The target is a thioredoxin family protein from Fusobacteriales.

Target sequence: MLKQLFLDGFSFENFIQISSQEEKGLVKEIQNNIKFSDENLERIKKINKEIFIVTSVETWCPFARVFSTTMNEVAKINNKIKLSFITMGRGTFTSGTILEISEDDFVVPTAIITDETFETKKSFIGYPEVYKNGFKGERLNYFKGEKTELIINEILEKIEELN

Starting nanobody, numbered sequentially along its chain: QVQLVESGGGLVQAGGSLRLSCAASGFISDVIVMAWYRQAPGKEREWVAAIIIEEGSTRYADSVKGRFTISRDNAKNTVYLQMNSLKPEDTAVYYCNVLTLDTDGKMKMYWGQGTQVTVSA

Modelled complex:
Amino acid sequence: MLKQLFLDGFSFENFIQISSQEEKGLVKEIQNNIKFSDENLERIKKINKEIFIVTSVETWCPFARVFSTTMNEVAKINNKIKLSFITMGRGTFTSGTILEISEDDFVVPTAIITDETFETKKSFIGYPEVYKNGFKGERLNYFKGEKTELIINEILEKIEELN
Amino acid sequence: QVQLVESGGGLVQAGGSLRLSCAASGFISDVIVMAWYRQAPGKEREWVAAIIIEEGSTRYADSVKGRFTISRDNAKNTVYLQMNSLKPEDTAVYYCNVLTLDTDGKMKMYWGQGTQVTVSA
Repeated sequence: MLKQLFLDGFSFENFIQISSQEEKGLVKEIQNNIKFSDENLERIKKINKEIFIVTSVETWCPFARVFSTTMNEVAKINNKIKLSFITMGRGTFTSGTILEISEDDFVVPTAIITDETFETKKSFIGYPEVYKNGFKGERLNYFKGEKTELIINEILEKIEELN
Repeated sequence: QVQLVESGGGLVQAGGSLRLSCAASGFISDVIVMAWYRQAPGKEREWVAAIIIEEGSTRYADSVKGRFTISRDNAKNTVYLQMNSLKPEDTAVYYCNVLTLDTDGKMKMYWGQGTQVTVSA
């Protein structure tokens, strides 16, 4: 199930292609604001097994936009990280079932992170854990890509936990 | 506790118009996005239109641009979908969807029950 879900998803390029011109501009802004700490750059480069990430997204969702754009930049650094994207409509009944998330609780982005076995899995849901109690005025900064290290830290932590 | 209730669906001839509305039955705080989805028989649920509240902007799927208009009543957390120049391929159950942050800071997606729109040739 999870392997086929990954194979049936669309690419980040296709996600951008179907986005509006305004949404494409927002992606570019995020790309320009992404910064990698030296520590995290080394952590990305150290990944030596294939990692597969299938993410539920929608073009209109600013949370999904910042997550997917960040992950695309990470994948450029290390081609062991493979990305696939699906719609919220598909994700709710597939990724939601896999992660045991009810339809009413399913959100975008929701990412499943796994290795080449497609059996052991971790998830990233919505936004970084640091924001679990709200954004407290940082929401626009987050949407602009000024907080992407928080996303990168959590994804790397989850990748490292697959071992 | 919070329920979204769609209304305004029905049967209409091609070229006609319908106006859908969606109202919350309880208090919703920190609404971030209000959206419409639709699902035709045998198809996956697909996005139609959205309002990004903080940006004050609207977005539309290519299949409905120029024909559909999403809007909201700022005072009531009510979202509308004005559907003009309807085509048989617009036949679907239409769902409203609201993305919020609740008082605990958790992201929540609310879905309505859906309202049937049927467009005859």

Every structure and outcome here reflects a computed prediction of the interface, and none is a laboratory measurement.

The first candidate, S57H+L101W+M107F, is a far poorer predicted binder than the starting design, which remains the baseline. In the binder's CDR3 loop, Met107 originally lies against target Phe63, Val107, Gly126 and Tyr127, and Leu101 also meets that tyrosine. Binder Ser57, in CDR2, has no steady partner. The candidate cannot be placed reliably on the target, so its contacts cannot show which change is responsible.

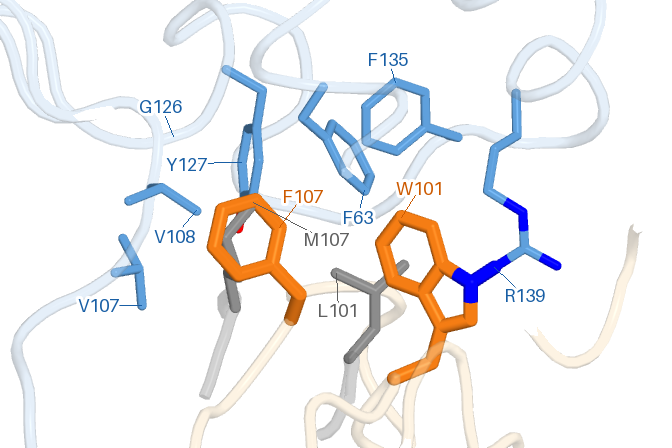
M107F and L101W near target Phe63, Val107 and Tyr127, with old side chains in gray, new ones in orange and target residues in blue. Here and below, any dashes link polar atoms that lie close in one sampled model; some don't hold up in repeat predictions, and the text doesn't count them.

G105L, in CDR3, ranks lower and is set aside. The binder's glycine forms a backbone hydrogen bond with target Tyr127, whereas leucine only grazes that residue. A branched hydrocarbon side chain may be a poor match for a part of the loop that attaches through polar contacts.

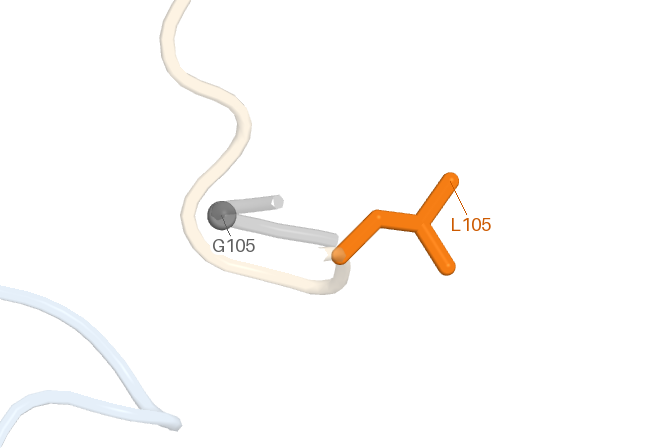
G105L, with the old binder laid onto the new pose and no target residue close enough to be drawn.

With L99F+G105N+K108R, all in CDR3, predicted affinity is higher, and this candidate becomes the baseline. Binder Leu99 meets only target Phe63, while the broader phenylalanine also reaches Trp60 and Cys61. Binder Asn105 keeps the backbone bond to target Tyr127, adds a hydrogen bond to the backbone of Tyr131 and rests against Asn133 and Gly134. Binder Arg108 preserves the lysine's salt bridge to target Asp105. Both the aromatic packing and the new polar contact plausibly help, but this comparison cannot separate them.

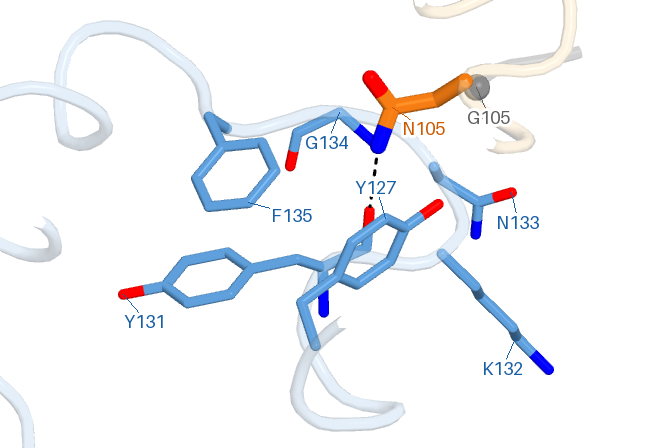
G105N beside target Tyr127, Tyr131, Asn133 and Gly134.

N105D comes out behind in the prediction. The binder's aspartate keeps the bond to target Tyr127 but trades the backbone of Tyr131 for that of Gly134 as a hydrogen bond partner. Asparagine and aspartate are nearly the same shape, yet only the amide side chain can donate a hydrogen bond. The site therefore seems to prefer a neutral donor, and Asn105 stays.

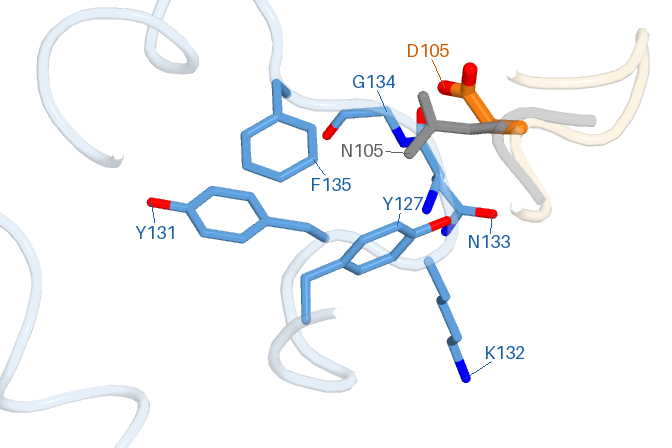
N105D with target Tyr127, Tyr131 and Gly134.

The combination I52T+N97Y+D104E is predicted to be very harmful. In CDR2, the smaller, polar Thr52 gives up most of the isoleucine's contact with target Trp60. In CDR3, Tyr97 presses against target Trp60 and Met88, where asparagine only brushed Met88, and either acid at binder position 104 hardly reaches target Lys132. Binder Phe99 and Met109 also lose target Cys61 and Met88, respectively. The new tyrosine may be disturbing existing packing, though the threonine could equally be at fault.

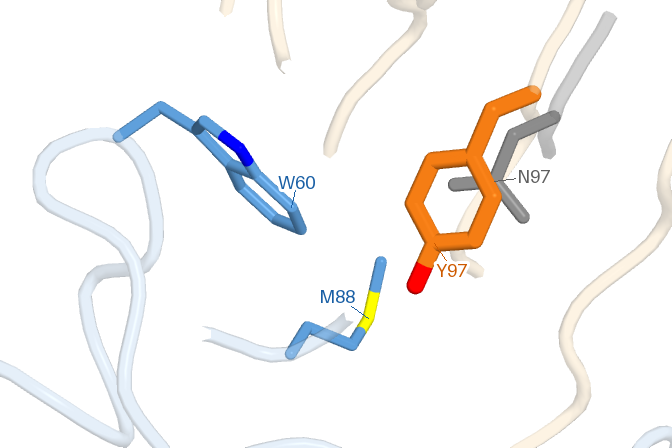
N97Y next to target Trp60 and Met88.

Predicted affinity is much lower with M109Y alone. The CDR3 methionine sits against target Met88 and Val107. Tyrosine keeps both, adds target Trp60 and forms a hydrogen bond with the backbone of Val108, so the contacts do not explain the loss. One possibility is that a rigid ring fits this space less comfortably than a flexible chain. Extra contacts need not mean a better design.

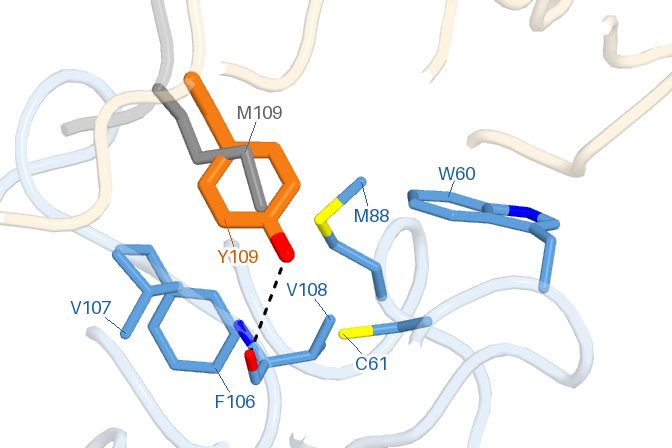
M109Y among target Trp60, Met88, Val107 and Val108.

The reversion F99L gives a poorer predicted binder. Leucine retains target Phe63 but no longer reaches Trp60 or Cys61. This isolates one of the three changes accepted earlier and shows that binder Phe99 contributes in this baseline, probably because its ring spans the space between the two target aromatics.

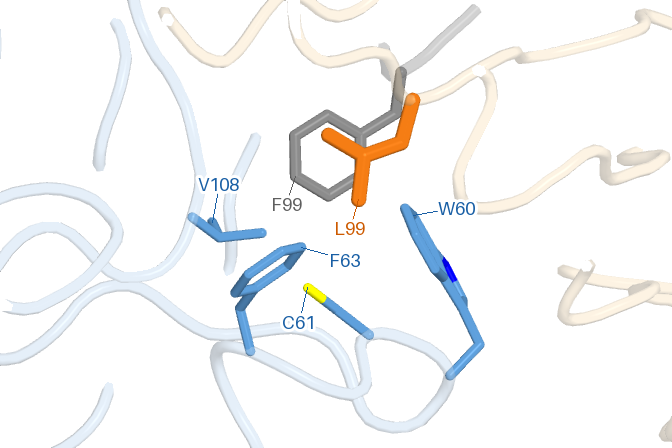
F99L beside target Trp60, Cys61 and Phe63.

D30L+I32V+F99Y ranks below the baseline. In CDR1, Leu30 cannot form the aspartate's salt bridge with target Arg139, and the shorter Val32 loses the isoleucine's light contact with target Phe63 and Arg139. Binder Tyr99 keeps target Phe63 but leaves Trp60 and Cys61 for Val107 and a hydrogen bond to the Val108 backbone. The cost could lie in CDR1, in the altered ring contacts or in both.

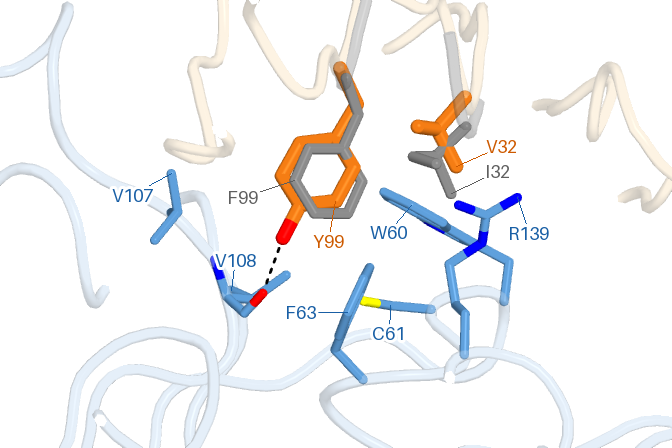
F99Y and I32V with target Trp60, Phe63, Val108 and Arg139.

F99Q+L101G+N105Y falls far behind in the prediction. It replaces the binder's ring against target Trp60, Cys61 and Phe63, the leucine against target Phe135 and Arg139, and the amide bonded to target Tyr131. No dependable arrangement of the complex emerges. Losing so much of the CDR3 contact surface at once is a likely cause, although each change's share is unknown.

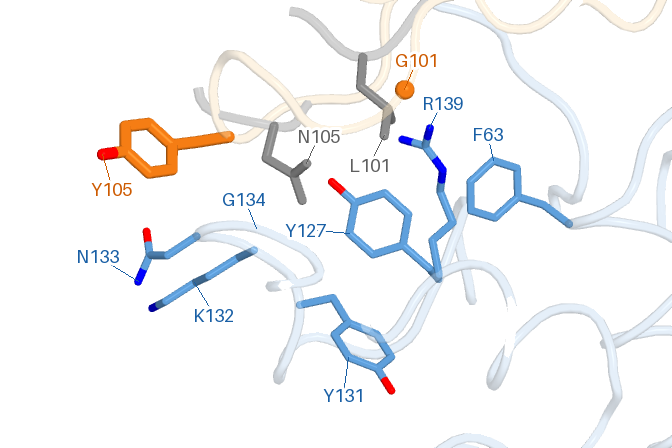
N105Y and L101G, with the variant laid onto the earlier design's pose near target Tyr127, Tyr131 and Arg139.

For F99E+M107S+M109Y, predicted affinity is far lower. The three baseline residues cover a largely nonpolar target surface that includes Trp60, Phe63, Met88 and Val107. The candidate's placement is too uncertain to give new contacts, but a charged glutamate and a small polar serine would be expected to suit that surface badly. M109Y has also been unfavorable by itself.

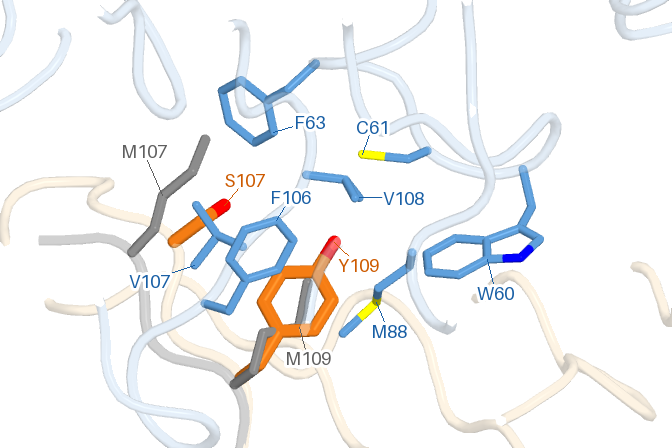
M109Y and M107S near target Trp60, Phe63, Met88 and Val107.

R59K+D104Y+K106I is predicted to be harmful. In CDR2, Arg59 forms salt bridges with target Glu22 and Glu23, while lysine holds only Glu23. The two CDR3 positions are peripheral: 104 skims target Lys132 before and after, and 106 loses a faint contact with target Tyr127. The bridge from binder Asp30 to target Arg139 also disappears, as does the contact of binder Phe99 with target Cys61, so part of the cost may be indirect.

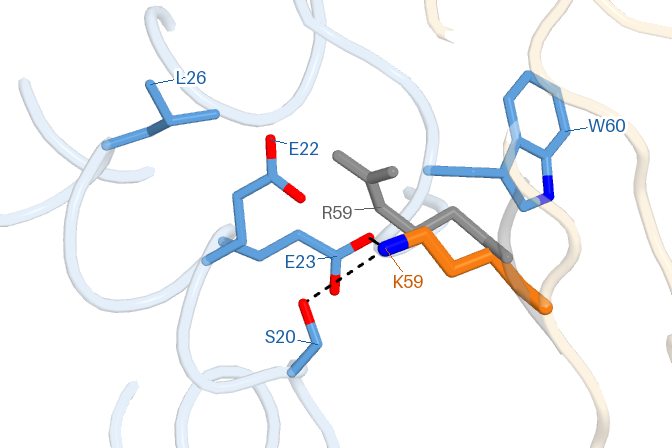
R59K near target Glu22, Glu23 and Trp60.

The candidate F99L+D104G+M107L ranks far lower. Binder Leu99 loses target Trp60 and only brushes Cys61 and Phe63. Binder Leu107 keeps the methionine's partners except target Gly126, and Gly104, like the aspartate, scarcely meets target Lys132. F99L is already unfavorable alone in this baseline, and glycine may add to the damage by loosening the loop.

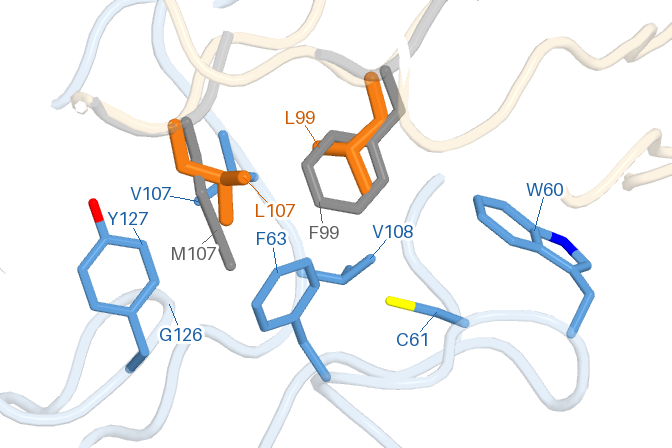
M107L and F99L with target Trp60, Phe63, Gly126 and Tyr127.

E54D+R59T+M107L is a better predicted binder and becomes the new baseline. In CDR2, Asp54 keeps the salt bridge to target Arg139. Binder Thr59 replaces the arginine's salt bridges with a hydrogen bond to target Glu23, and removes a positive charge from the vicinity of target Arg65, which may relieve repulsion. Binder Leu107 here retains all the methionine's partners, while Phe99 gains target Val107. No single change can take the credit, and M107L has now appeared with opposite outcomes in different company.

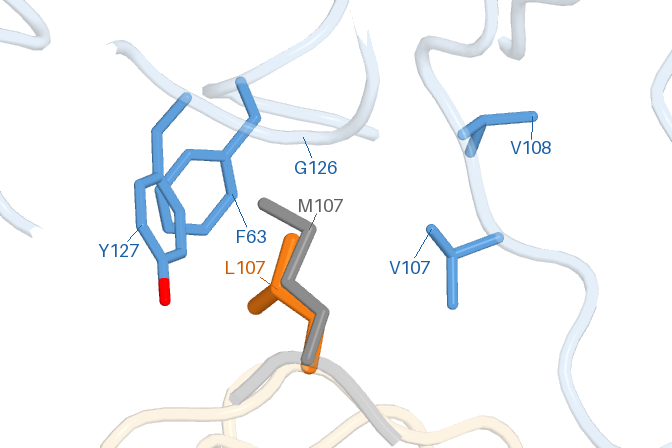
M107L against target Phe63, Val107, Gly126 and Tyr127.

Restoring three starting residues with T59R+F99L+N105G sends predicted affinity much lower. Binder Arg59 regains a salt bridge to target Glu23, but Leu99 keeps only glancing contact with target Cys61 and Phe63. Binder Gly105 retains the backbone bond to target Tyr127 while losing the asparagine's other hydrogen bonds and its packing. The recovered charge pair apparently cannot make up for a less well anchored CDR3.

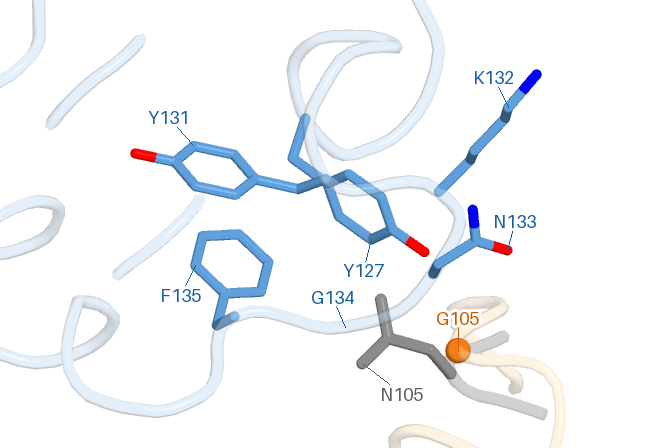
N105G beside target Tyr127, Tyr131, Asn133 and Gly134.

D104W+L107W+M109V comes out about level with the baseline and is not kept. Even as tryptophan, binder position 104 hardly meets target Lys132. Binder Trp107 covers target Phe63, Val107 and Tyr127 and adds a hydrogen bond to the Val108 backbone. The shorter binder Val109 gives up target Met88, which Phe99 picks up while losing target Cys61 and Phe63. Gains and losses seem to cancel, and a large ring can fit at binder position 107, at least alongside these changes.

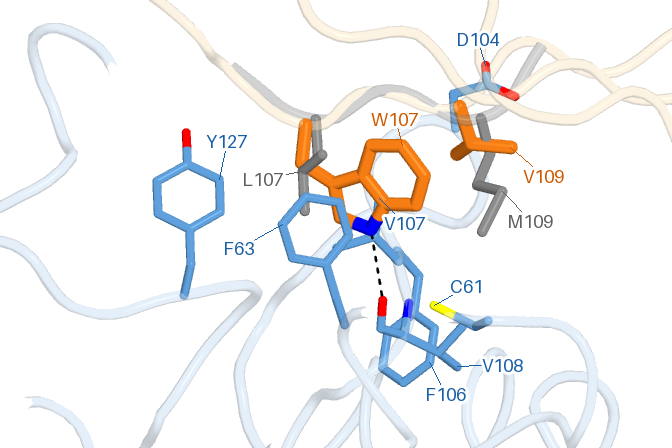
L107W and M109V near target Phe63, Val107, Val108 and Tyr127.

D30I+V33Y+F99L is predicted to be harmless but brings no gain, so the baseline stands. Binder Ile30 exchanges the salt bridge with target Arg139 for packing, and Leu99 holds only target Val107. In CDR1, Tyr33 reaches target Cys61 as well as the valine's partner Trp60, and binder Ile52 and Thr59 also gain contact with Trp60. This added coverage may compensate for the missing phenylalanine.

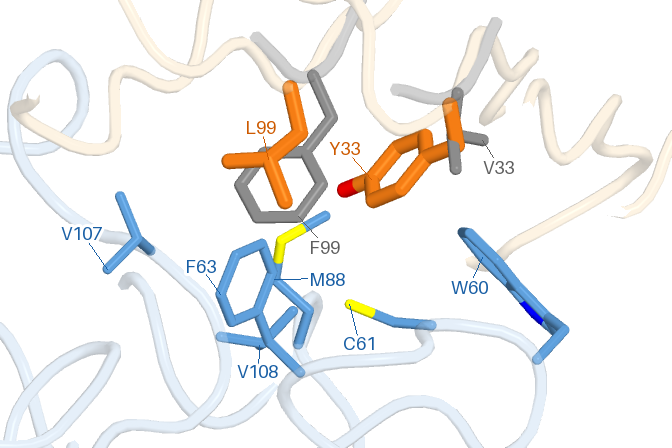
F99L and V33Y with target Trp60, Cys61 and Val107.

V33A comes out far ahead in the prediction and is carried forward. Alanine still touches target Trp60, as valine does, and binder Ile52 and Thr59 now lie against that ring too. Trimming the branched side chain may let the tryptophan settle more closely against CDR2. Those two contacts also appear in the Tyr33 candidate, so they are not a sufficient explanation, but here they come with binder Phe99 still in place.

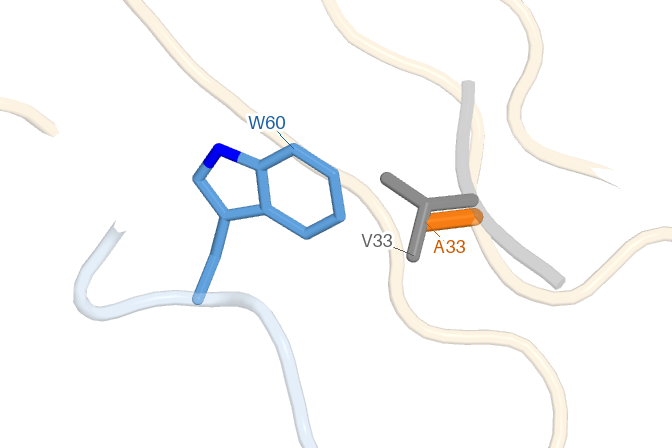
V33A next to target Trp60.

With F99L+L101I+K106H, predicted affinity is essentially unchanged, and the changes are not adopted. Binder Leu99 holds target Trp60 and Phe63 but loses Cys61 and Val107. Binder Ile101 adds target Phe63 and Tyr127 to the leucine's contact with Phe135, while His106, like the lysine, only skims target Tyr127. The wider reach of Ile101 may offset the smaller residue at 99, suggesting that the value of the phenylalanine depends on its neighbors.

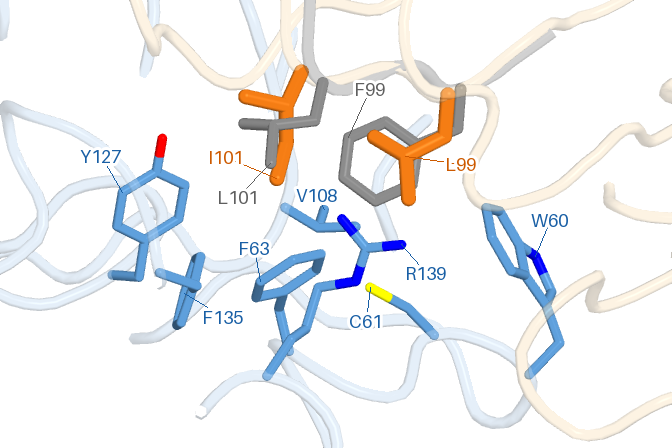
F99L and L101I among target Trp60, Phe63, Tyr127 and Phe135.

The best design overall carries V33A+E54D+R59T+L99F+G105N+M107L+K108R. It is a far better predicted binder than the starting nanobody, and its interface is modelled with confidence.

Final sequence: QVQLVESGGGLVQAGGSLRLSCAASGFISDVIAMAWYRQAPGKEREWVAAIIIDEGSTTYADSVKGRFTISRDNAKNTVYLQMNSLKPEDTAVYYCNVFTLDTDNKLRMYWGQGTQVTVSA

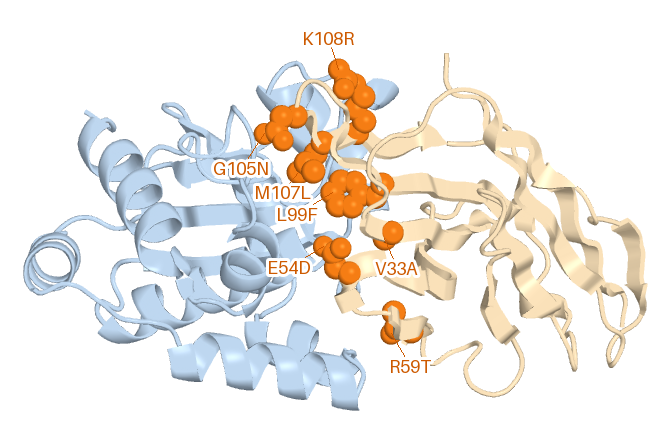
The whole final complex, with the target in pale blue, the binder in pale orange and the side chains that differ from the start as orange spheres.

The predictions favor a binder that fits closely around target Trp60 and covers the adjoining nonpolar surface of Phe63, Met88 and Val107. On the binder, a small alanine at 33 gives the clearest gain, sharing the tryptophan with framework Tyr37 and Trp47 and with CDR2 Ala50, Ile52 and Thr59. In CDR3, phenylalanine is preferred at 99, where leucine breaks even only alongside other changes. Hydrophobic side chains suit 101 and 107, and flexible methionine suits 109.

Around this core, the favored polar residues on the binder are a neutral asparagine at 105, bonding to target Tyr127 and the Tyr131 backbone, acids at 30 and 54 facing target Arg139, and threonine at 59 facing target Glu23. Of these, only the asparagine is supported by a single change. Framework Glu44 and Trp111 meet target Arg90 and Met88, respectively, but are never varied.

The predictions argue against tyrosine at binder position 109, against leucine or aspartate at 105, and against combinations that put polar or very small residues in place of the hydrophobic side chains of CDR3. They reward a close fit more reliably than added bulk or extra contacts.